Substitutions in a nanobody against a DUF2442 domain-containing protein

The target is a DUF2442 domain-containing protein from Pseudomonadota: MTVLVRTLRHIGGWTFWVEFSDGMAGEWDYARVKDRVGPMAAPLKDEAYVARAFLEDGAPTWPNGWDVSPEALYAELSAAGSLKPGAVAVK

The starting nanobody, numbered sequentially along its chain, is: QVQLQESGGGLVQPGGSLTLSCAASGYTISNAEMGWFRQAPGKENEGVAAISPDGDLTTYADSVKGRFTISRDNAKDTVYLRMNSLKPEDTAIYYCASDRLSRRYSDGWDYWGQGTQVTVSS

This is the structural model for those sequences.
Amino acid sequence: MTVLVRTLRHIGGWTFWVEFSDGMAGEWDYARVKDRVGPMAAPLKDEAYVARAFLEDGAPTWPNGWDVSPEALYAELSAAGSLKPGAVAVK
Amino acid sequence: QVQLQESGGGLVQPGGSLTLSCAASGYTISNAEMGWFRQAPGKENEGVAAISPDGDLTTYADSVKGRFTISRDNAKDTVYLRMNSLKPEDTAIYYCASDRLSRRYSDGWDYWGQGTQVTVSS
């Protein structure tokens, strides 16, 4: 498992632009987290909190410690057809 | 091998109380979010209560607030659901669940128990 997120940019709502260590990039819509039961995900119902995401060791992370596996994110976005070569796809 | 084992279910009259326990084996729950879910006949799985790893934060479904209390004993790797003022609509299979909170993308929970039946009936 060697893929990491190198760029994480909040573009609005629950959507981010992500670029991975292998050069692939795409849009990540994380709106489903709003339905996640529990106190650790609950702040993610608030868009302002969603925007506070940062990268910790290549993983999208929030201030309370909630984080996302870069490998699982990559696999999900790849399966959805959302990834393409990042340098060409940026901006 | 990780197992979550629920116990404490049973038949109880309306207004009664039960306490469910969930014991973890092969797994230290101290860094995990723990939760109770339930599924009534013909209904979808519903989150009932959840508790942060250190026990400081909890959430409850609106339908159980004020009646149910989630707690945890990390030294025993056990989580509890104290259920008071039980109603017939609380009848369901209750499941314990655990989420390690580390490097996840699936918003599901990592581990699930097999469930314990709670029946509230006169």
């Amino acid at each position: 498992m060697t893929v990491l997120v190198r760029t994480l940019r909040h573009i609005g709502g629950w959507t981010f632009w992500v670029e991975f260590s292998d050069g692939m990039a795409g849009e990540w819509d994380y709106a489903r987290v709003k339905d996640r039961v529990g106190p650790m995900a609950a702040p993610l119902k608030d868009e302002a909190y969603v925007a506070r995401a940062f990268l910790e060791d290549g993983a999208p992370t929030w201030p309370n410690g909630w984080d996302v596996s870069p490998e699982a994110l990559y696999a999900e976005l790849s399966a959805a057809g959302s990834l393409k070569p990042g340098a060409v796809a940026v901006k | 091998q990780v197992q979550l084992q629920e116990s404490g279910g049973g038949l109880v009259q309306p207004g009664g109380s039960l306490t469910l326990s969930c014991a973890a084996s092969g797994y230290t729950i101290s860094n995990a979010e723990m939760g109770w879910f339930r599924q009534a006949p013909g209904k979808e799985n519903e989150g009932v209560a959840a508790i942060s790893p250190d026990g400081d934060l909890t959430t409850y479904a609106d339908s159980v607030k004020g009646r149910f209390t989630i707690s945890r004993d990390n030294a025993k790797d056990t989580v509890y659901l104290r259920m008071n003022s039980l109603k017939p609509e609380d009848t369901a299979i209750y499941y314990c669940a655990s989420d390690r909170l580390s490097r996840r993308y699936s918003d599901g929970w990592d581990y699930w128990g097999q469930g314990t039946q709670v029946t509230v009936s006169s």

Every structure and binding outcome here comes from computation, and none from measurement.

The first trial is G55I+W109F. Binder G55, in CDR2, has no consistent target contact, while W109, in CDR3, rests against target R36. What is the predicted effect on binding? Negative, and strongly so. The variant has no reliably modelled position on the target. A smaller ring may cover R36 less well, or the loop may need glycine's flexibility, but the pair cannot separate these causes. The starting sequence remains the working design.

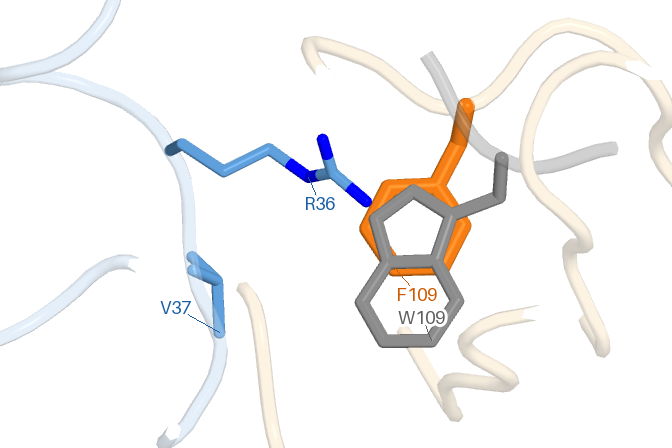
W109F is shown near target R36 and V37, with the old side chain gray, the new one orange and target residues blue. Only one of the repeated predictions is pictured each time, with dashes for its possible hydrogen bonds; a bond that most other predictions lack is treated as absent in the text.

A50W+W109R replaces the same tryptophan along with binder A50, which grazes target V37, G38 and P39. Is predicted binding weaker or stronger? Much weaker. No convincing complex forms. Tryptophan may be too large at position 50, and arginine at 109 may repel target R36.

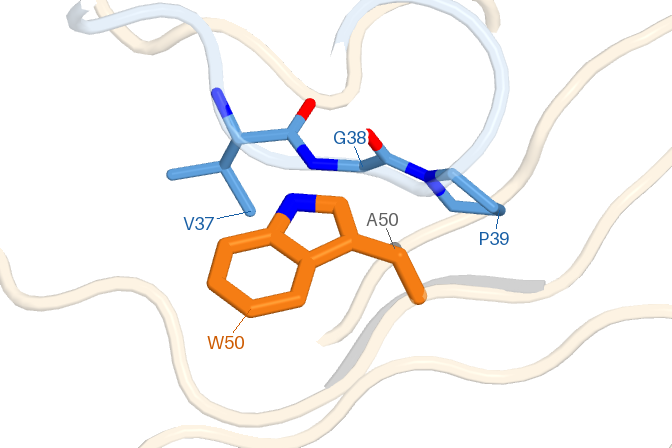
A50W is overlaid on the earlier pose beside target V37, G38 and P39.

In S52W+D107I, the binder's original serine lightly contacts target P39 and M40, and its aspartate forms a salt bridge with target R32 and a backbone hydrogen bond to R36. Is this variant expected to bind worse than the working design? Yes, far worse. Its placement is uncertain. Isoleucine cannot keep the charge pair, and tryptophan may crowd the target loop, so either could be responsible.

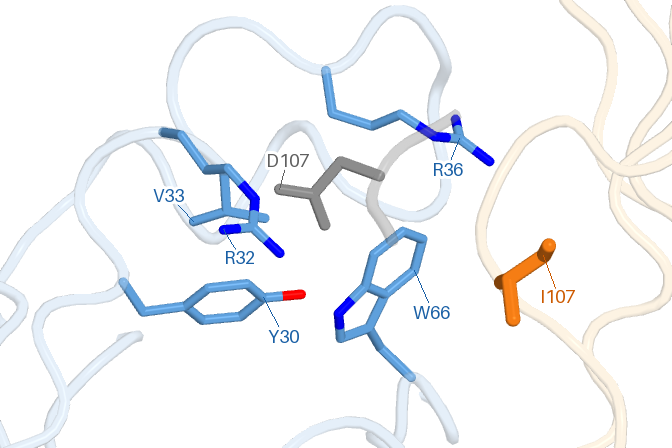
D107I is overlaid on the earlier pose near target Y30, R32, R36 and W66.

A50I+S106E changes two lightly engaged binder residues, A50 beside target V37 to P39 and S106 beside target R32. Should it be a priority to make? No, predicted binding falls sharply. There is no dependable complex to inspect, though this result and the A50W pair both fit a shortage of room at position 50.

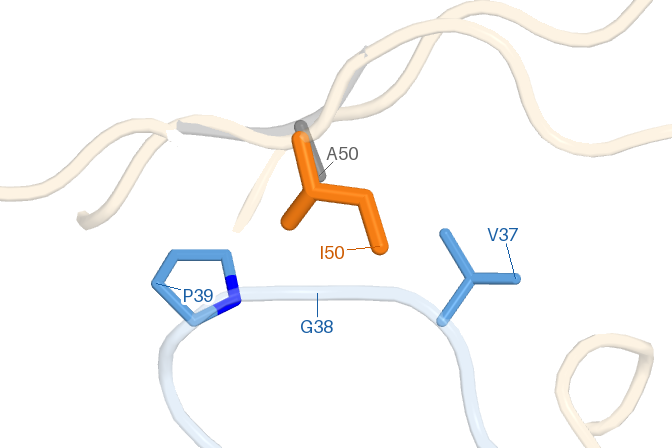
A50I is overlaid on the earlier pose beside target V37, G38 and P39.

Say we introduce T59D, where the binder's CDR2 threonine lies against target P39. Is the prediction a gain, a loss or no real change? A loss. The aspartate touches target G38 and P39, but binder F37 loses its packing with target V37, as does binder R103 with target S69. A charge probably suits this nonpolar stretch poorly and unsettles the fit.

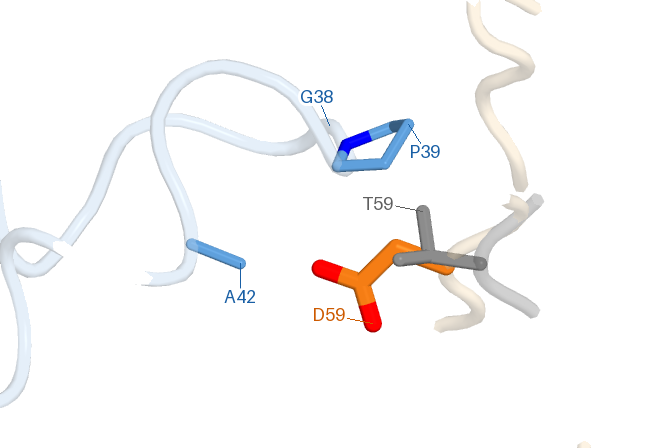
T59D is shown with target G38, P39 and A42.

L57V shortens another binder side chain that leans on target P39. What does it do to computed binding? Negative. Valine still meets P39, so the contacts do not explain the drop; leucine's longer reach may simply cover the ring better.

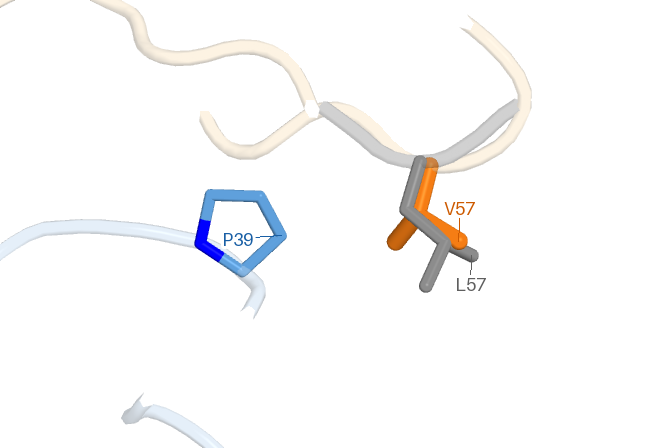
L57V is shown with target P39.

E33V alters CDR1, where the glutamate pairs with target R36, lies along target G38 to M40 and hydrogen-bonds to the M40 backbone. Weaker or stronger, as modelled? Far weaker. The binder finds no well-defined position, likely because valine can supply neither polar interaction.

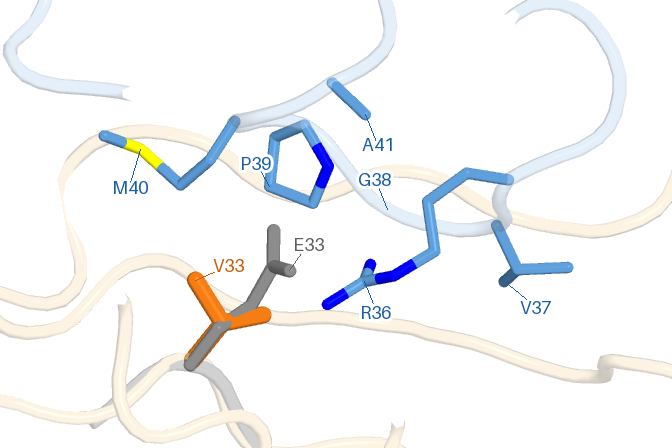
E33V is overlaid on the earlier pose beside target R36 through A41.

Next comes I51K+R103H. Binder I51 only brushes target P39, whereas R103 contacts target A59, D67 and S69, with a salt bridge to D67 and backbone hydrogen bonds to D67 and S69. Is the variant predicted to be worse than the working design? Yes, worse. K51 remains marginal. H103 keeps the backbone bonds and touches target W66 and D67, but the salt bridge goes, and binder Y105 loses contact with target W28 and Y30. A disturbed CDR3 is a plausible cause, though I51K may contribute.

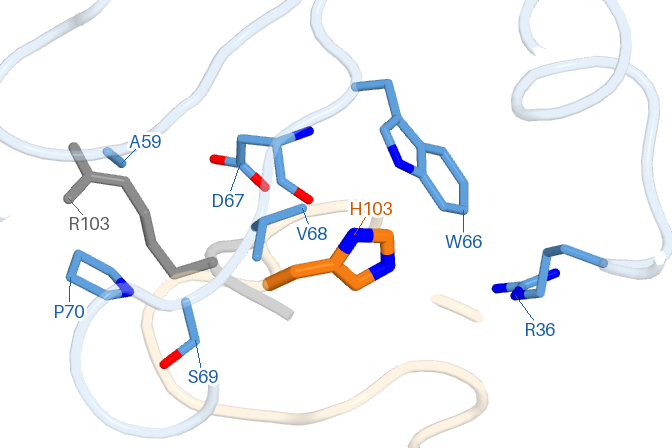
R103H is shown with target A59, W66, D67 and S69 among its neighbors.

E33Y puts an aromatic ring in place of the binder glutamate that engages target R36 and G38 to M40. Does it deserve priority? No, expected binding drops steeply. No credible pose emerges. Since valine and tyrosine both fare badly, this site seems to favor glutamate's slim shape and hydrogen-bonding carboxylate.

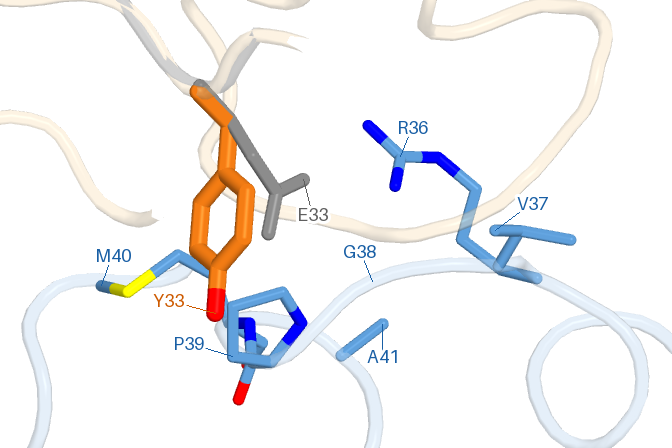
E33Y is overlaid on the earlier pose beside target R36 through A41.

Suppose we make D99L+R103K, changing the binder residues that form salt bridges with target R36 and D67, respectively. Gain, loss or no real change in predicted binding? A gain, and this becomes the working design. L99 only skims R36 and K103 has no lasting target contact, but the pose shifts. Binder R104 now pairs with target D57, binder A50 meets target V37, and binder T59 hydrogen-bonds to the backbone of target G38. Meanwhile binder E33 gives up its bridge to R36, and both it and binder P53 stop packing against target M40. The benefit probably comes from the new arrangement, and neither substitution can be credited alone.

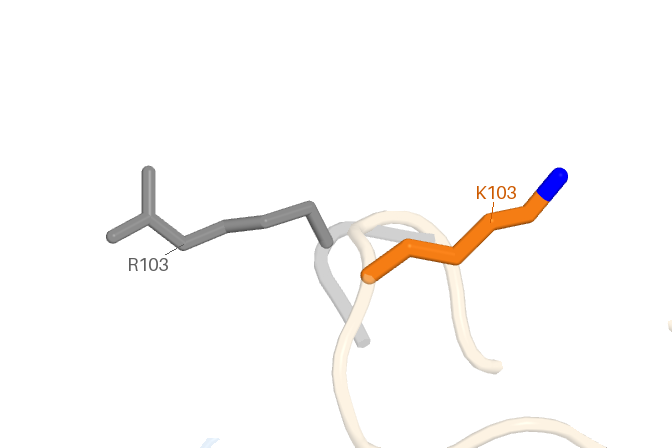
R103K is shown with the old binder overlaid on the variant's pose and no target residue near enough to draw.

On that background, R104G+W109F replaces the binder arginine bridging to target D57 and D67 and the tryptophan against target R36. The modelled effect? Negative, by a wide margin. The complex is no longer predicted with confidence. Losing the positive charge at an acidic patch is a likely cause, although W109F could also matter.

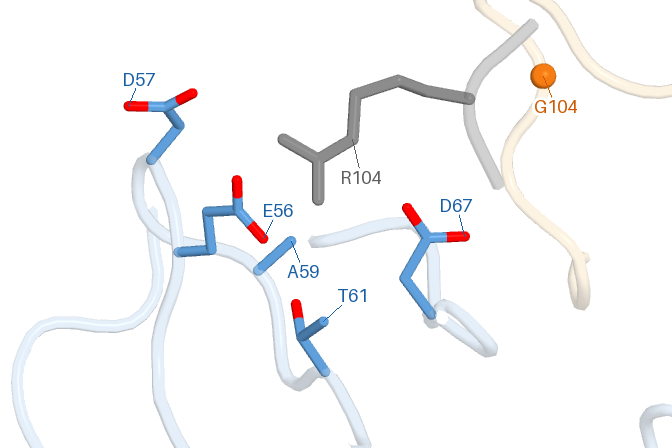
R104G is shown with target E56, D57, A59, T61 and D67.

S106H changes a binder serine that now sits against target M40 and W66 and hydrogen-bonds with target R36 and D67. Should we expect weaker or stronger binding? Much stronger, in the prediction, so S106H joins the working design. Histidine keeps those contacts and adds a hydrogen bond to the backbone of target G65. Next door, binder D107 trades a salt bridge with R36 for a backbone hydrogen bond to it. The ring probably fills the space by M40 and W66 better while reaching a polar partner that serine cannot.

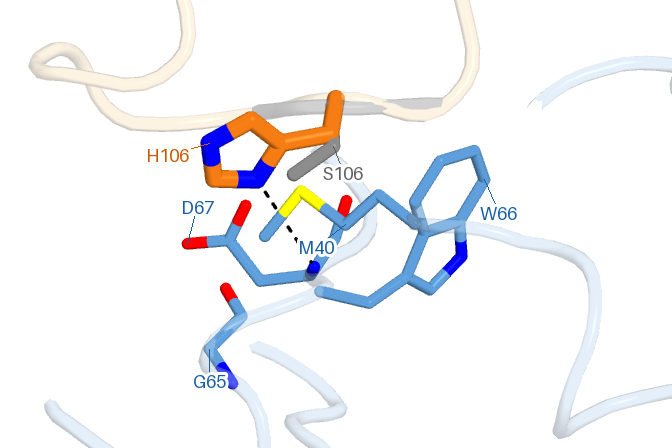
S106H is shown with target M40, G65, W66 and D67.

In D56A+G108D, binder D56 has no regular target partner, while the backbone of binder G108 hydrogen-bonds to target R36. Is computed binding worse than for the working design? Yes, much worse. A56 stays out of contact, and D108 loses the hydrogen bond and hardly reaches R36, despite their opposite charges. Glycine may permit a backbone shape that aspartate disfavors, though an indirect effect of D56A is possible.

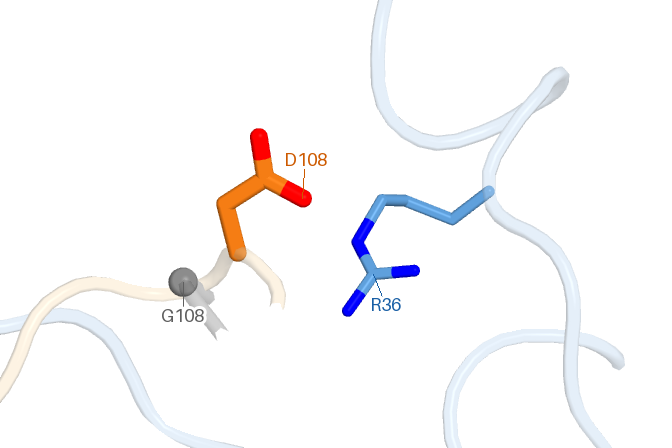
G108D is shown with target R36.

R104T replaces the binder arginine that pairs with target D57 and D67 and hydrogen-bonds to the backbone of target E56. Is it one to prioritize? No, predicted binding falls a long way. The variant cannot be placed reliably. This time position 104 is changed alone, which supports the idea that the acidic patch needs a long, positive side chain.

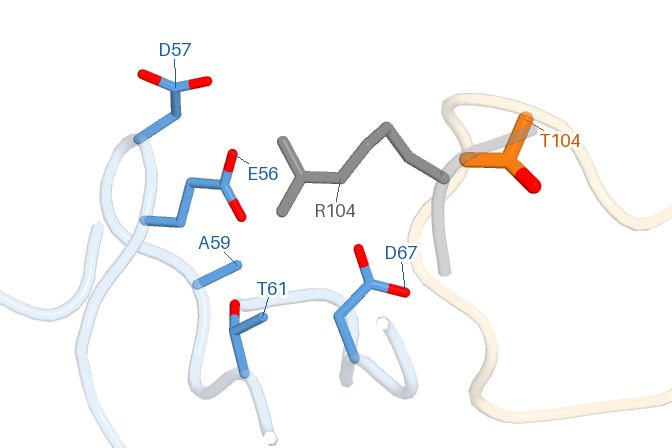
R104T is overlaid on the earlier pose near target E56, D57 and D67.

Say we engineer E33L+A50Y. Binder E33 lies along target G38 and P39 and bonds to the M40 backbone, and binder A50 rests on target V37. Is a gain, a loss or no real change expected? A large loss. No trustworthy pose results. Leucine cannot make glutamate's hydrogen bond and tyrosine may crowd V37, in keeping with earlier trials at both positions.

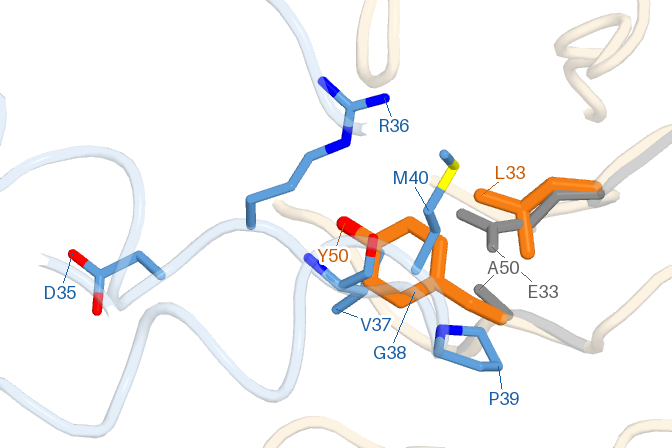
E33L+A50Y is overlaid on the earlier pose beside target D35 through M40.

L101K+Y105G changes binder L101, which touches target M40, and binder Y105, which covers target V68, S69 and P70 and bonds through its backbone to D67. What is the predicted effect? Negative, and heavily so. The binding geometry becomes uncertain. Placing a charge beside methionine and removing an aromatic ring could each cost nonpolar packing.

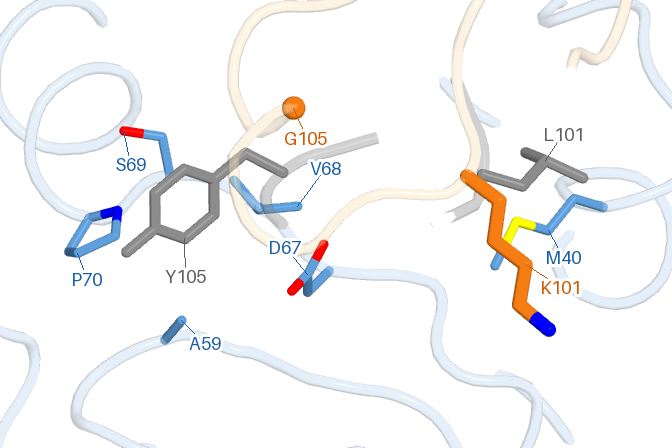
L101K+Y105G is overlaid on the earlier pose near target M40, D67, V68, S69 and P70.

The best design overall carries D99L+R103K+S106H. It has a confidently modelled interface and is predicted to bind far better than the start. Its sequence is: QVQLQESGGGLVQPGGSLTLSCAASGYTISNAEMGWFRQAPGKENEGVAAISPDGDLTTYADSVKGRFTISRDNAKDTVYLRMNSLKPEDTAIYYCASLRLSKRYHDGWDYWGQGTQVTVSS

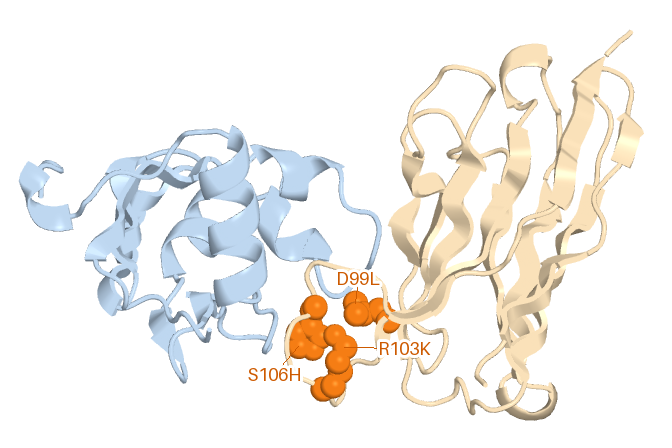
The whole final complex is shown with the target pale blue, the binder pale orange and the side chains that differ from the start as orange spheres.

For this target, the predictions favor a binder whose CDR3 carries much of the interface. They point to a long, positive R104 for target D57 and D67, and a polar ring, H106, against target M40 and W66 and within reach of the G65 backbone. Evidence from paired substitutions is less direct, but it supports keeping hydrophobic L101 on target M40, aromatic Y105 over target V68 to P70, acidic D107 by target R32, and G108 and W109 beside target R36. Binder L99 and K103 are favored together, apparently for the pose they allow.

Along the target's V37 to M40 loop, the predictions favor glutamate at binder position 33, a small residue at 50, leucine at 57 and uncharged threonine at 59. They argue against valine or tyrosine at 33, a shorter side chain at 57, a negative charge at 59 and loss of the charge at 104, and more tentatively against added bulk at 50, 52 or 108.